The target is the small ribosomal subunit protein uS12 from Pyrococcus furiosus. Its binding site spans a helical stretch, where basic side chains surround exposed hydrophobic ones, and a neighbouring surface of strands and loops.

Target sequence: MPGKKAPNGEFAGRKLKLKRKKFRWSDIRYKRRVLRLKEKSDPLEGAPQARGIVLEKIAVEAKQPNSGMRKAVRVQLIKNGKVVTAFCPGDGAIKFIDEHDEVIIEGIGGPKGGSMGDIPGIRYKVVKVNRVSLKELVKGRKEKPRR

The binder is a helical miniprotein of 87 residues.

Starting binder sequence: SRREIRRVQRETLDRLIRIYKESGRYSKDIEFKLKVAKLMVDDPDAEDGNIQDQLIDTAIALKDKGMMSEEDMDRIDELLEETLRLL

The two are predicted to dock like this:
Amino acid sequence: MPGKKAPNGEFAGRKLKLKRKKFRWSDIRYKRRVLRLKEKSDPLEGAPQARGIVLEKIAVEAKQPNSGMRKAVRVQLIKNGKVVTAFCPGDGAIKFIDEHDEVIIEGIGGPKGGSMGDIPGIRYKVVKVNRVSLKELVKGRKEKPRR
Amino acid sequence: SRREIRRVQRETLDRLIRIYKESGRYSKDIEFKLKVAKLMVDDPDAEDGNIQDQLIDTAIALKDKGMMSEEDMDRIDELLEETLRLL
């Protein structure tokens, strides 16, 4: 850094160092420039399933009013850090999912409006919770691990 | 080398964990970010740039909550820059 912007009353490499010591990572433009992360359109990057951590549980409305409310989760994928929304299929399935649980999601293969036709824009569903099949949990055939 | 990158990233993670623990404070957001970061660093399929992004976001969150001293920010900046030089 040139010394012309140094505080009044001194000029030394030590003062330039102090002037430069800003936590520049808070500047999103700086972070993007130095990391050069590639934009990818497919959060699963071609894989049929992905592992993630539940950020929060949400209700997603298919139409107004809320007669078409569906339960879903926001999931941060471990592979790439992307956050996606995934359906929780099955009556009462959401009760088996807690924030910070590890889940496996997969594509539901439907059109942009979702495979059930009632929630546009959701393309994924939860298939496992803490390594146990969500379907089996809903049927009562298995129990959710405590870990 | 990739092994050296992961070593520095794990050191960064360990220091972020220590900063959070020494704060004596609770944050649901920080807990989540650290959990994801731990899993990413241990995942051989996670790309180094994505891990770096997660570590940076965790550090920003700690700073914004006032949990990082100036010394902490200086040290974390050094570690983050070291990883960048290896990438």

All complexes described here are computer models, so the outcomes drawn from them are predictions rather than measurements. Each mutant is built on and compared with the template, the best design up to that point.

## Mutant 1: K28Y

Binder K28, in helix 2, forms a salt bridge with target E99. What happens with K28Y?

Prediction: Predicted affinity decreases sharply, and the starting design remains the template. The mutant cannot be placed reliably on the target. Tyrosine lacks the positive charge that pairs with E99, so losing the salt bridge is a likely cause.

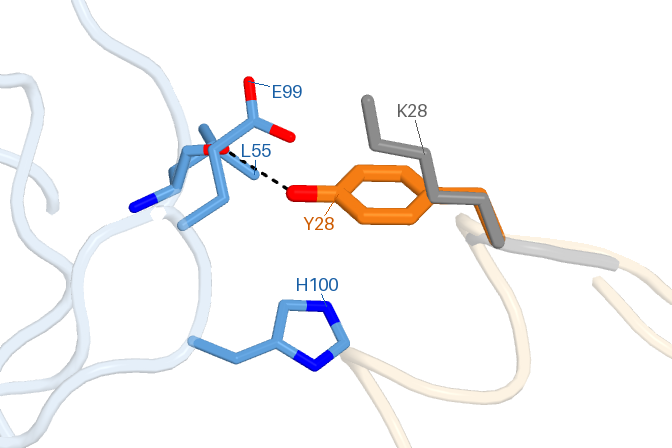
K28Y is shown near target L55, E99 and H100, with the old side chain in gray, the new one in orange and target residues in blue. The close-ups each come from a single predicted structure, whose polar contacts are dashed; a bond that most other predictions lack is treated as absent in the text.

## Mutant 2: F32L

Also in helix 2, binder F32 rests against target I53, V54, L55, Q76 and H100. How does F32L fare?

Prediction: There is a large decrease in predicted affinity, so the template stays. No dependable binding arrangement emerges. With the rest of the starting sequence unchanged, leucine may be too small to cover the surface the aromatic ring spans.

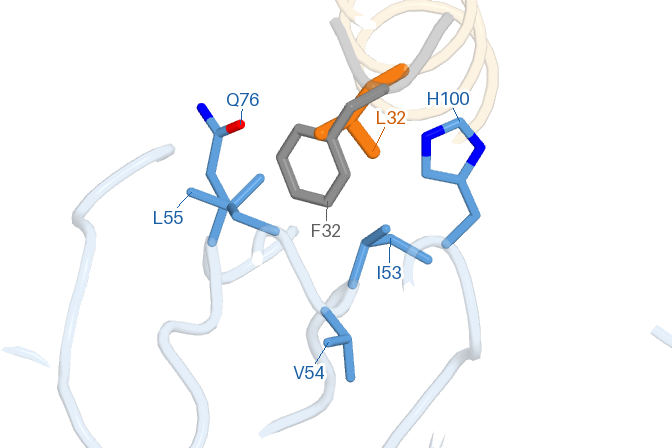
F32L is shown with target I53, V54, L55, Q76 and H100.

## Mutant 3: I60L, D77L, L80H

Binder I60 in helix 3 touches target W25 and S26. In helix 4, binder D77 hydrogen-bonds to W25 and L80 lies against it. What do I60L, D77L and L80H do together?

Prediction: Predicted affinity decreases, and the combination is dropped. The binder shifts: its L60 meets target W25 and R29, its L77 meets K21, R24 and W25, and its H80 meets I28. Binder D53 switches its salt bridge from target K31 to R32. Placing polar histidine at a hydrophobic contact may be costly, but its effect is not isolated.

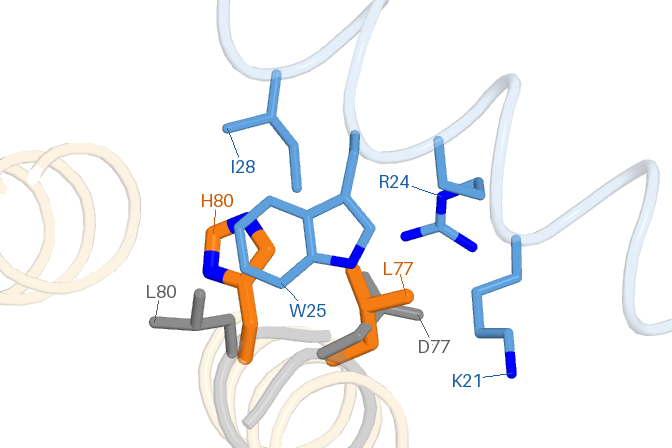
D77L and L80H appear beside target K21, R24, W25 and I28.

## Mutant 4: F32K, A46Q, D74E

Binder F32 covers the patch around target L55. Binder A46, in a loop, only grazes target I78 and K79, as D74 in helix 4 does target K21. What follows from F32K, A46Q and D74E?

Prediction: Predicted affinity decreases steeply, with no trustworthy model of the complex, and the template is unchanged. F32K is the likeliest cause because it brings charge to a largely hydrophobic patch, though the other mutations may contribute.

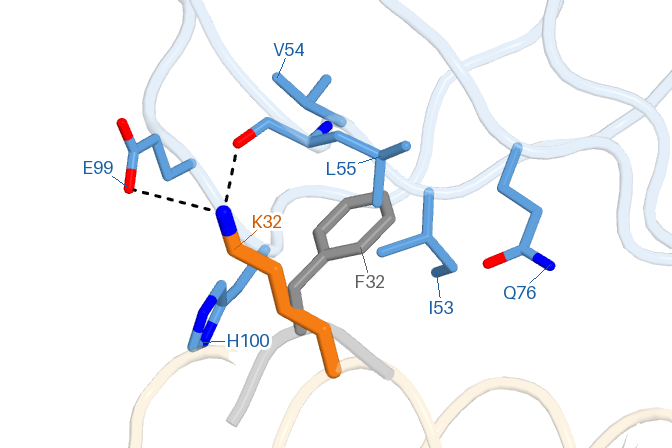
F32K is drawn with target I53, V54, L55, Q76, E99 and H100.

## Mutant 5: F32L, K35Y, N50A

Near binder F32 and its patch, binder K35 touches target I53 and hydrogen-bonds to the backbone of H100. Binder N50, in helix 3, contacts target N80. How does the combination of F32L, K35Y and N50A compare?

Prediction: Predicted affinity increases, and this mutant becomes the template. Binder L32 contacts target L55 and H100, Y35 only brushes I53 and H100, and A50 stays against N80. Binder E47 gains a contact with target N80 and a backbone-to-backbone hydrogen bond with K79, perhaps because the small alanine lets the loops approach. Since F32L alone is strongly unfavorable, its effect appears to depend on the accompanying mutations, in a way the contacts do not fully explain.

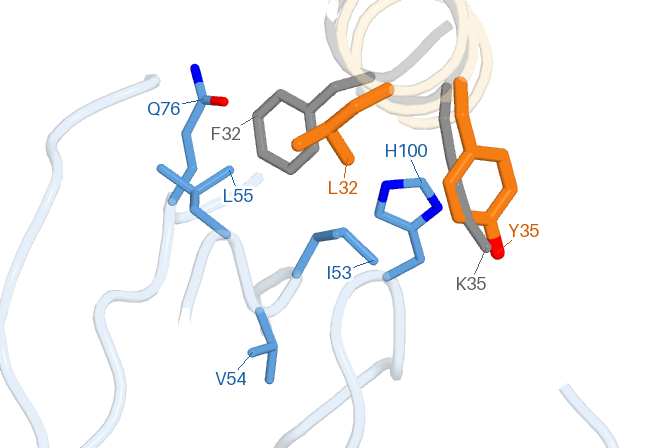
F32L and K35Y are shown with target I53, V54, L55, Q76 and H100.

## Mutant 6: A50L

Binder A50 sits against N80 in a target loop. What is the effect of A50L?

Prediction: A large decrease in predicted affinity follows, so A50 is retained. The binder's placement becomes uncertain. Alanine and asparagine both fit here, which suggests that the site has little tolerance for leucine's branched, nonpolar bulk.

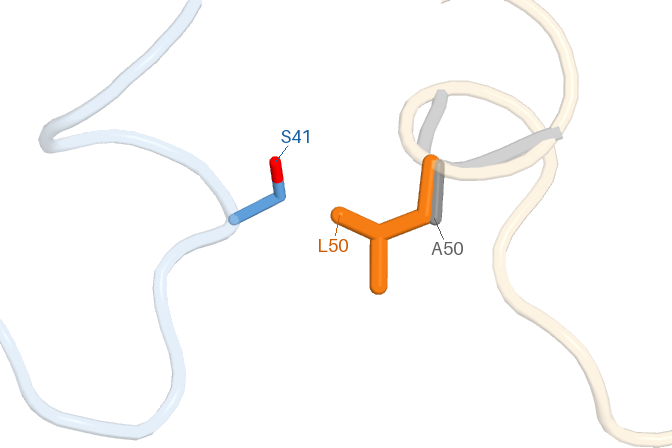
A50L is shown near target S41, with the old binder overlaid on the new pose.

## Mutant 7: D53E

In the current template, binder D53 in helix 3 lies against target R32 and forms salt bridges with R32 and R36. Does D53E make a difference?

Prediction: Predicted affinity increases, and E53 enters the template. It pairs with target K31 and touches L35 and L37. Elsewhere, binder E47 gains a salt bridge with target K40, and binder E81 a contact with target W25. Glutamate's extra methylene probably helps it reach hydrophobic surface while still pairing with a positive charge.

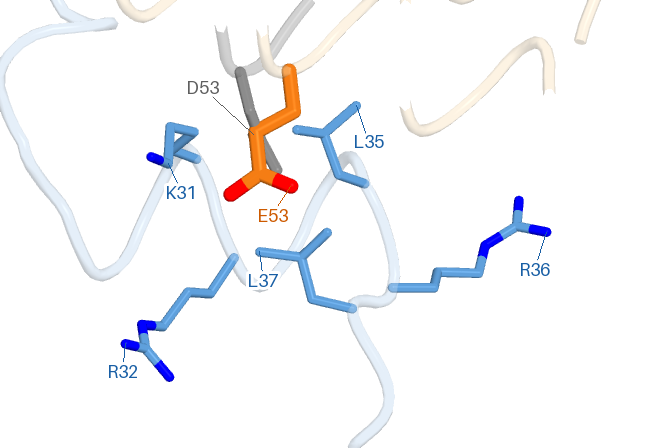
D53E appears among target K31, R32, L35, R36 and L37.

## Mutant 8: G49R

Binder G49, early in helix 3, has no consistent contact with the target. What does G49R do?

Prediction: The increase in predicted affinity is slight, and R49 is carried forward. It hydrogen-bonds to the backbone of target L35, while binder E81 loses its contact with target W25. Arginine's reach may account for the gain, as may its greater tendency to form a helix.

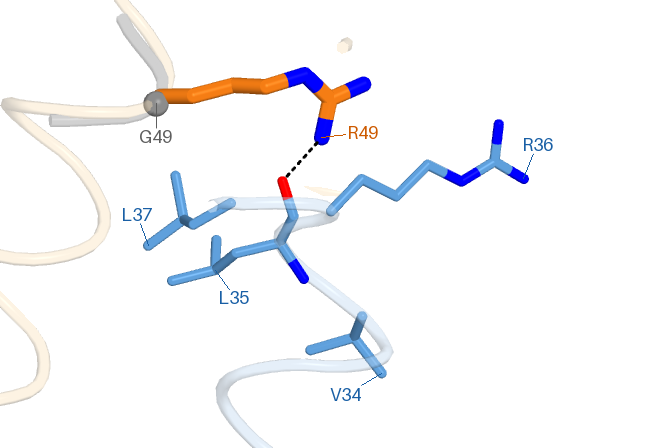
G49R is drawn beside target V34, L35, R36 and L37.

## Mutant 9: Y35R, L39A, D77L

In helix 2, binder Y35 now lies against target I53 and H100, and binder L39 against target I53 and I78. Binder D77 hydrogen-bonds to target W25. What results from Y35R, L39A and D77L?

Prediction: Predicted affinity increases slightly, and all three join the template. Binder R35 and A39 keep their predecessors' partners, with R35 adding a hydrogen bond to the backbone of target H100. Binder L77 nestles against target R24, W25 and I28, which plausibly suits its nonpolar side chain. The binder shifts, its E53 trading target K31 for R36 and its R49 losing the hydrogen bond to L35. No single mutation can be credited.

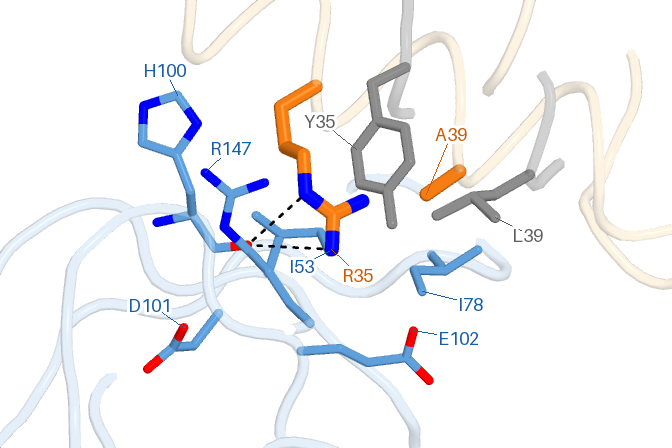
Y35R and L39A are shown with target I53, I78, H100, D101, E102 and R147.

## Mutant 10: L32F, V36K

Binder L32 touches target L55 and H100, while binder V36, a helical turn away, touches target I53 and Q76. How do L32F and V36K fare?

Prediction: Predicted affinity decreases greatly, and neither mutation is kept. The modeled complex is too uncertain to give contacts. Phenylalanine fits in the starting design, so suspicion falls on the charged lysine beside target I53, although F32 could also suit this template less well.

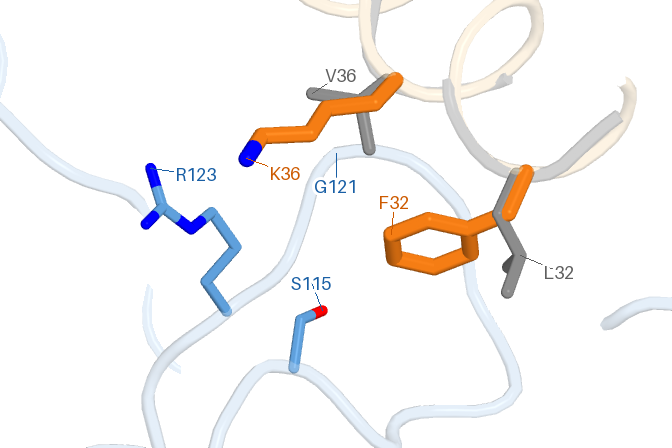
V36K and L32F are shown with target S115, G121 and R123, with the old binder overlaid on the new pose.

## Mutant 11: R35K, E47Q, I60L

Binder R35 touches target I53 and hydrogen-bonds to H100. Binder E47 contacts target K79 and N80 near the similarly charged E45, and binder I60 touches target R29. What happens with R35K, E47Q and I60L?

Prediction: This set decreases predicted affinity, leaving the template as it is. Binder Q47 keeps its loop contacts and hydrogen-bonds to target E45, and binder L60 reaches target W25, R29 and R32. However, binder K35 lacks the hydrogen bond to H100, and binder A39 loses target I53. These losses may outweigh the gains, but the contacts point to no clear cause.

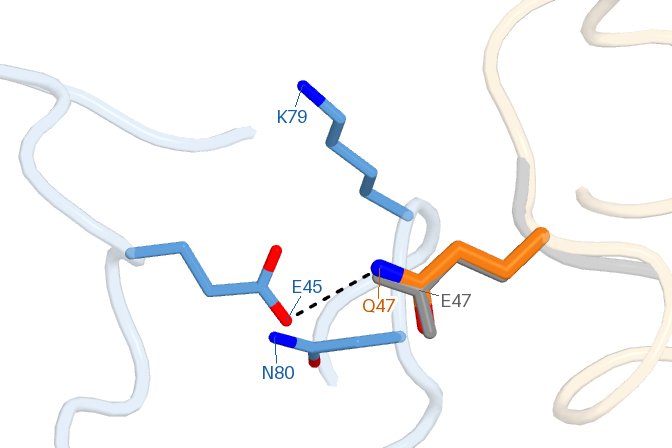
E47Q appears with target E45, K79 and N80.

## Mutant 12: E31A, M40L, K63L

In helix 2, binder E31 skims target H100 and binder M40 touches target I78. Binder K63, in helix 3, rests on target W25 near the positive R29. What do E31A, M40L and K63L bring?

Prediction: Predicted affinity decreases, and the template stands. The new side chains keep much the same contacts, and L63 removes a possible repulsion. Elsewhere, binder E53 moves from target R36 to R32, and binder E70 exchanges its salt bridge with target K21 for a backbone hydrogen bond. These rearrangements do not clearly explain the result.

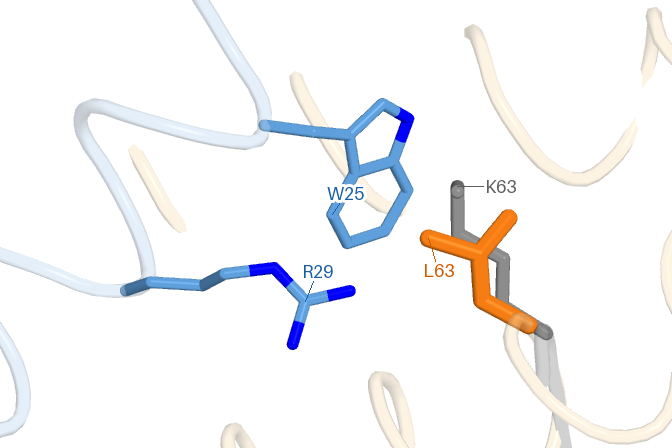
K63L is drawn with target W25 and R29.

## Mutant 13: R35Y

Binder R35 lies across target I53 and H100 and hydrogen-bonds to the latter's backbone. What does R35Y do alone?

Prediction: Predicted affinity is essentially unchanged, and the template keeps R35. Tyrosine touches the same residues without the hydrogen bond, suggesting that this bond is dispensable or offset by new contacts, such as binder R49 bonding to the backbone of target N80. The small gain in mutant 9 may therefore owe more to L39A or D77L.

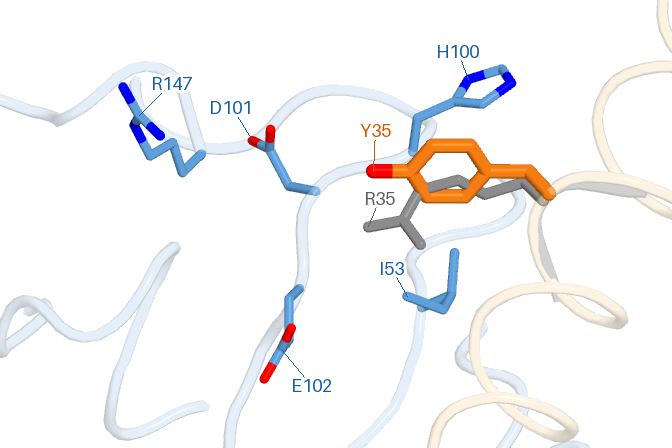
R35Y is shown with target I53, H100, D101, E102 and R147.

## Mutant 14: E53V, I60L

Binder E53 forms a salt bridge with target R36 but lies near the negative target E39. Binder I60 touches target R29. What is the effect of E53V with I60L?

Prediction: The pair increases predicted affinity and is adopted. Binder V53 fits against target R32, L35 and R36, while binder L60 contacts target W25 as well as R29. Added nonpolar contact and relief of repulsion from E39 may outweigh the lost salt bridge. Neither mutation is tested alone, and I60L also occurs in two unfavorable combinations.

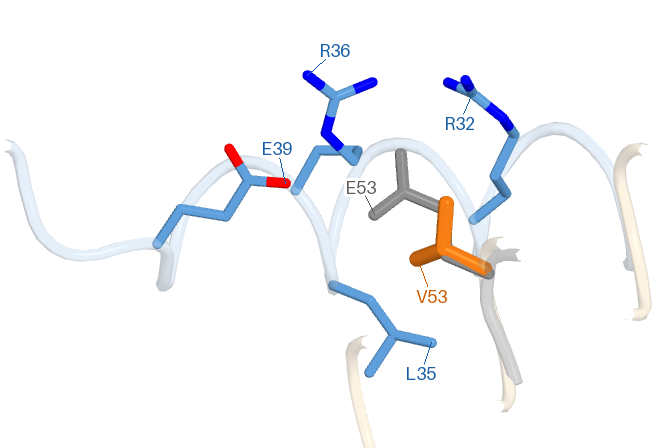
E53V appears beside target R32, L35, R36 and E39.

## What the predictions favor

Mutant 14 is the best design overall, with a confidently modeled interface and far higher predicted affinity than the start. It carries F32L, K35R, L39A, G49R, N50A, D53V, I60L and D77L.

Final binder sequence: SRREIRRVQRETLDRLIRIYKESGRYSKDIELKLRVAKAMVDDPDAEDRAIQVQLIDTALALKDKGMMSEEDMDRILELLEETLRLL

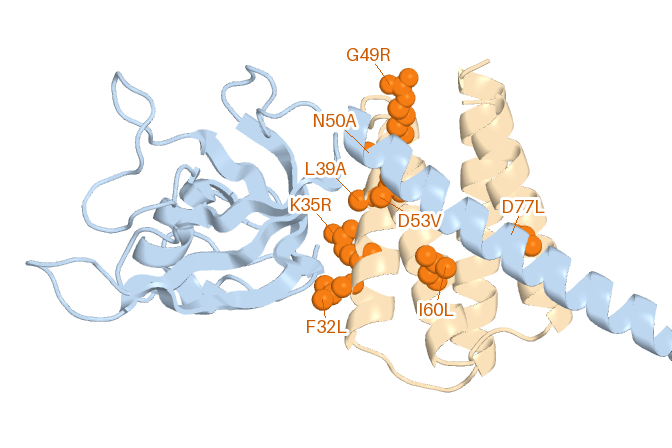
The final complex shows the target in pale blue and the binder in pale orange, with side chains that differ from the start as orange spheres.

Against the target's strands and loops, the predictions favor nonpolar side chains at binder positions 32, 36, 39 and 40, covering target I53, L55 and I78. Salt bridges flank this patch, from binder K28 to target E99 and binder D43 to target R51. Binder position 35 accepts arginine or tyrosine, while a small residue at 50 suits the approach to target N80.

Against the target's helical stretch, the favored design places binder V53, I56, L60, L77 and L80 on target W25, I28, L35 and neighbouring arginines. Acidic binder residues, including D57, D64, D74 and E81, pair with the surrounding positive charges.

The predictions argue against tyrosine in place of binder K28 and leucine at 50 and, less certainly, against lysine at 32 or 36 and histidine at 80. Leucine at 32 is favored only alongside other mutations, so that position is best judged together with its neighbours.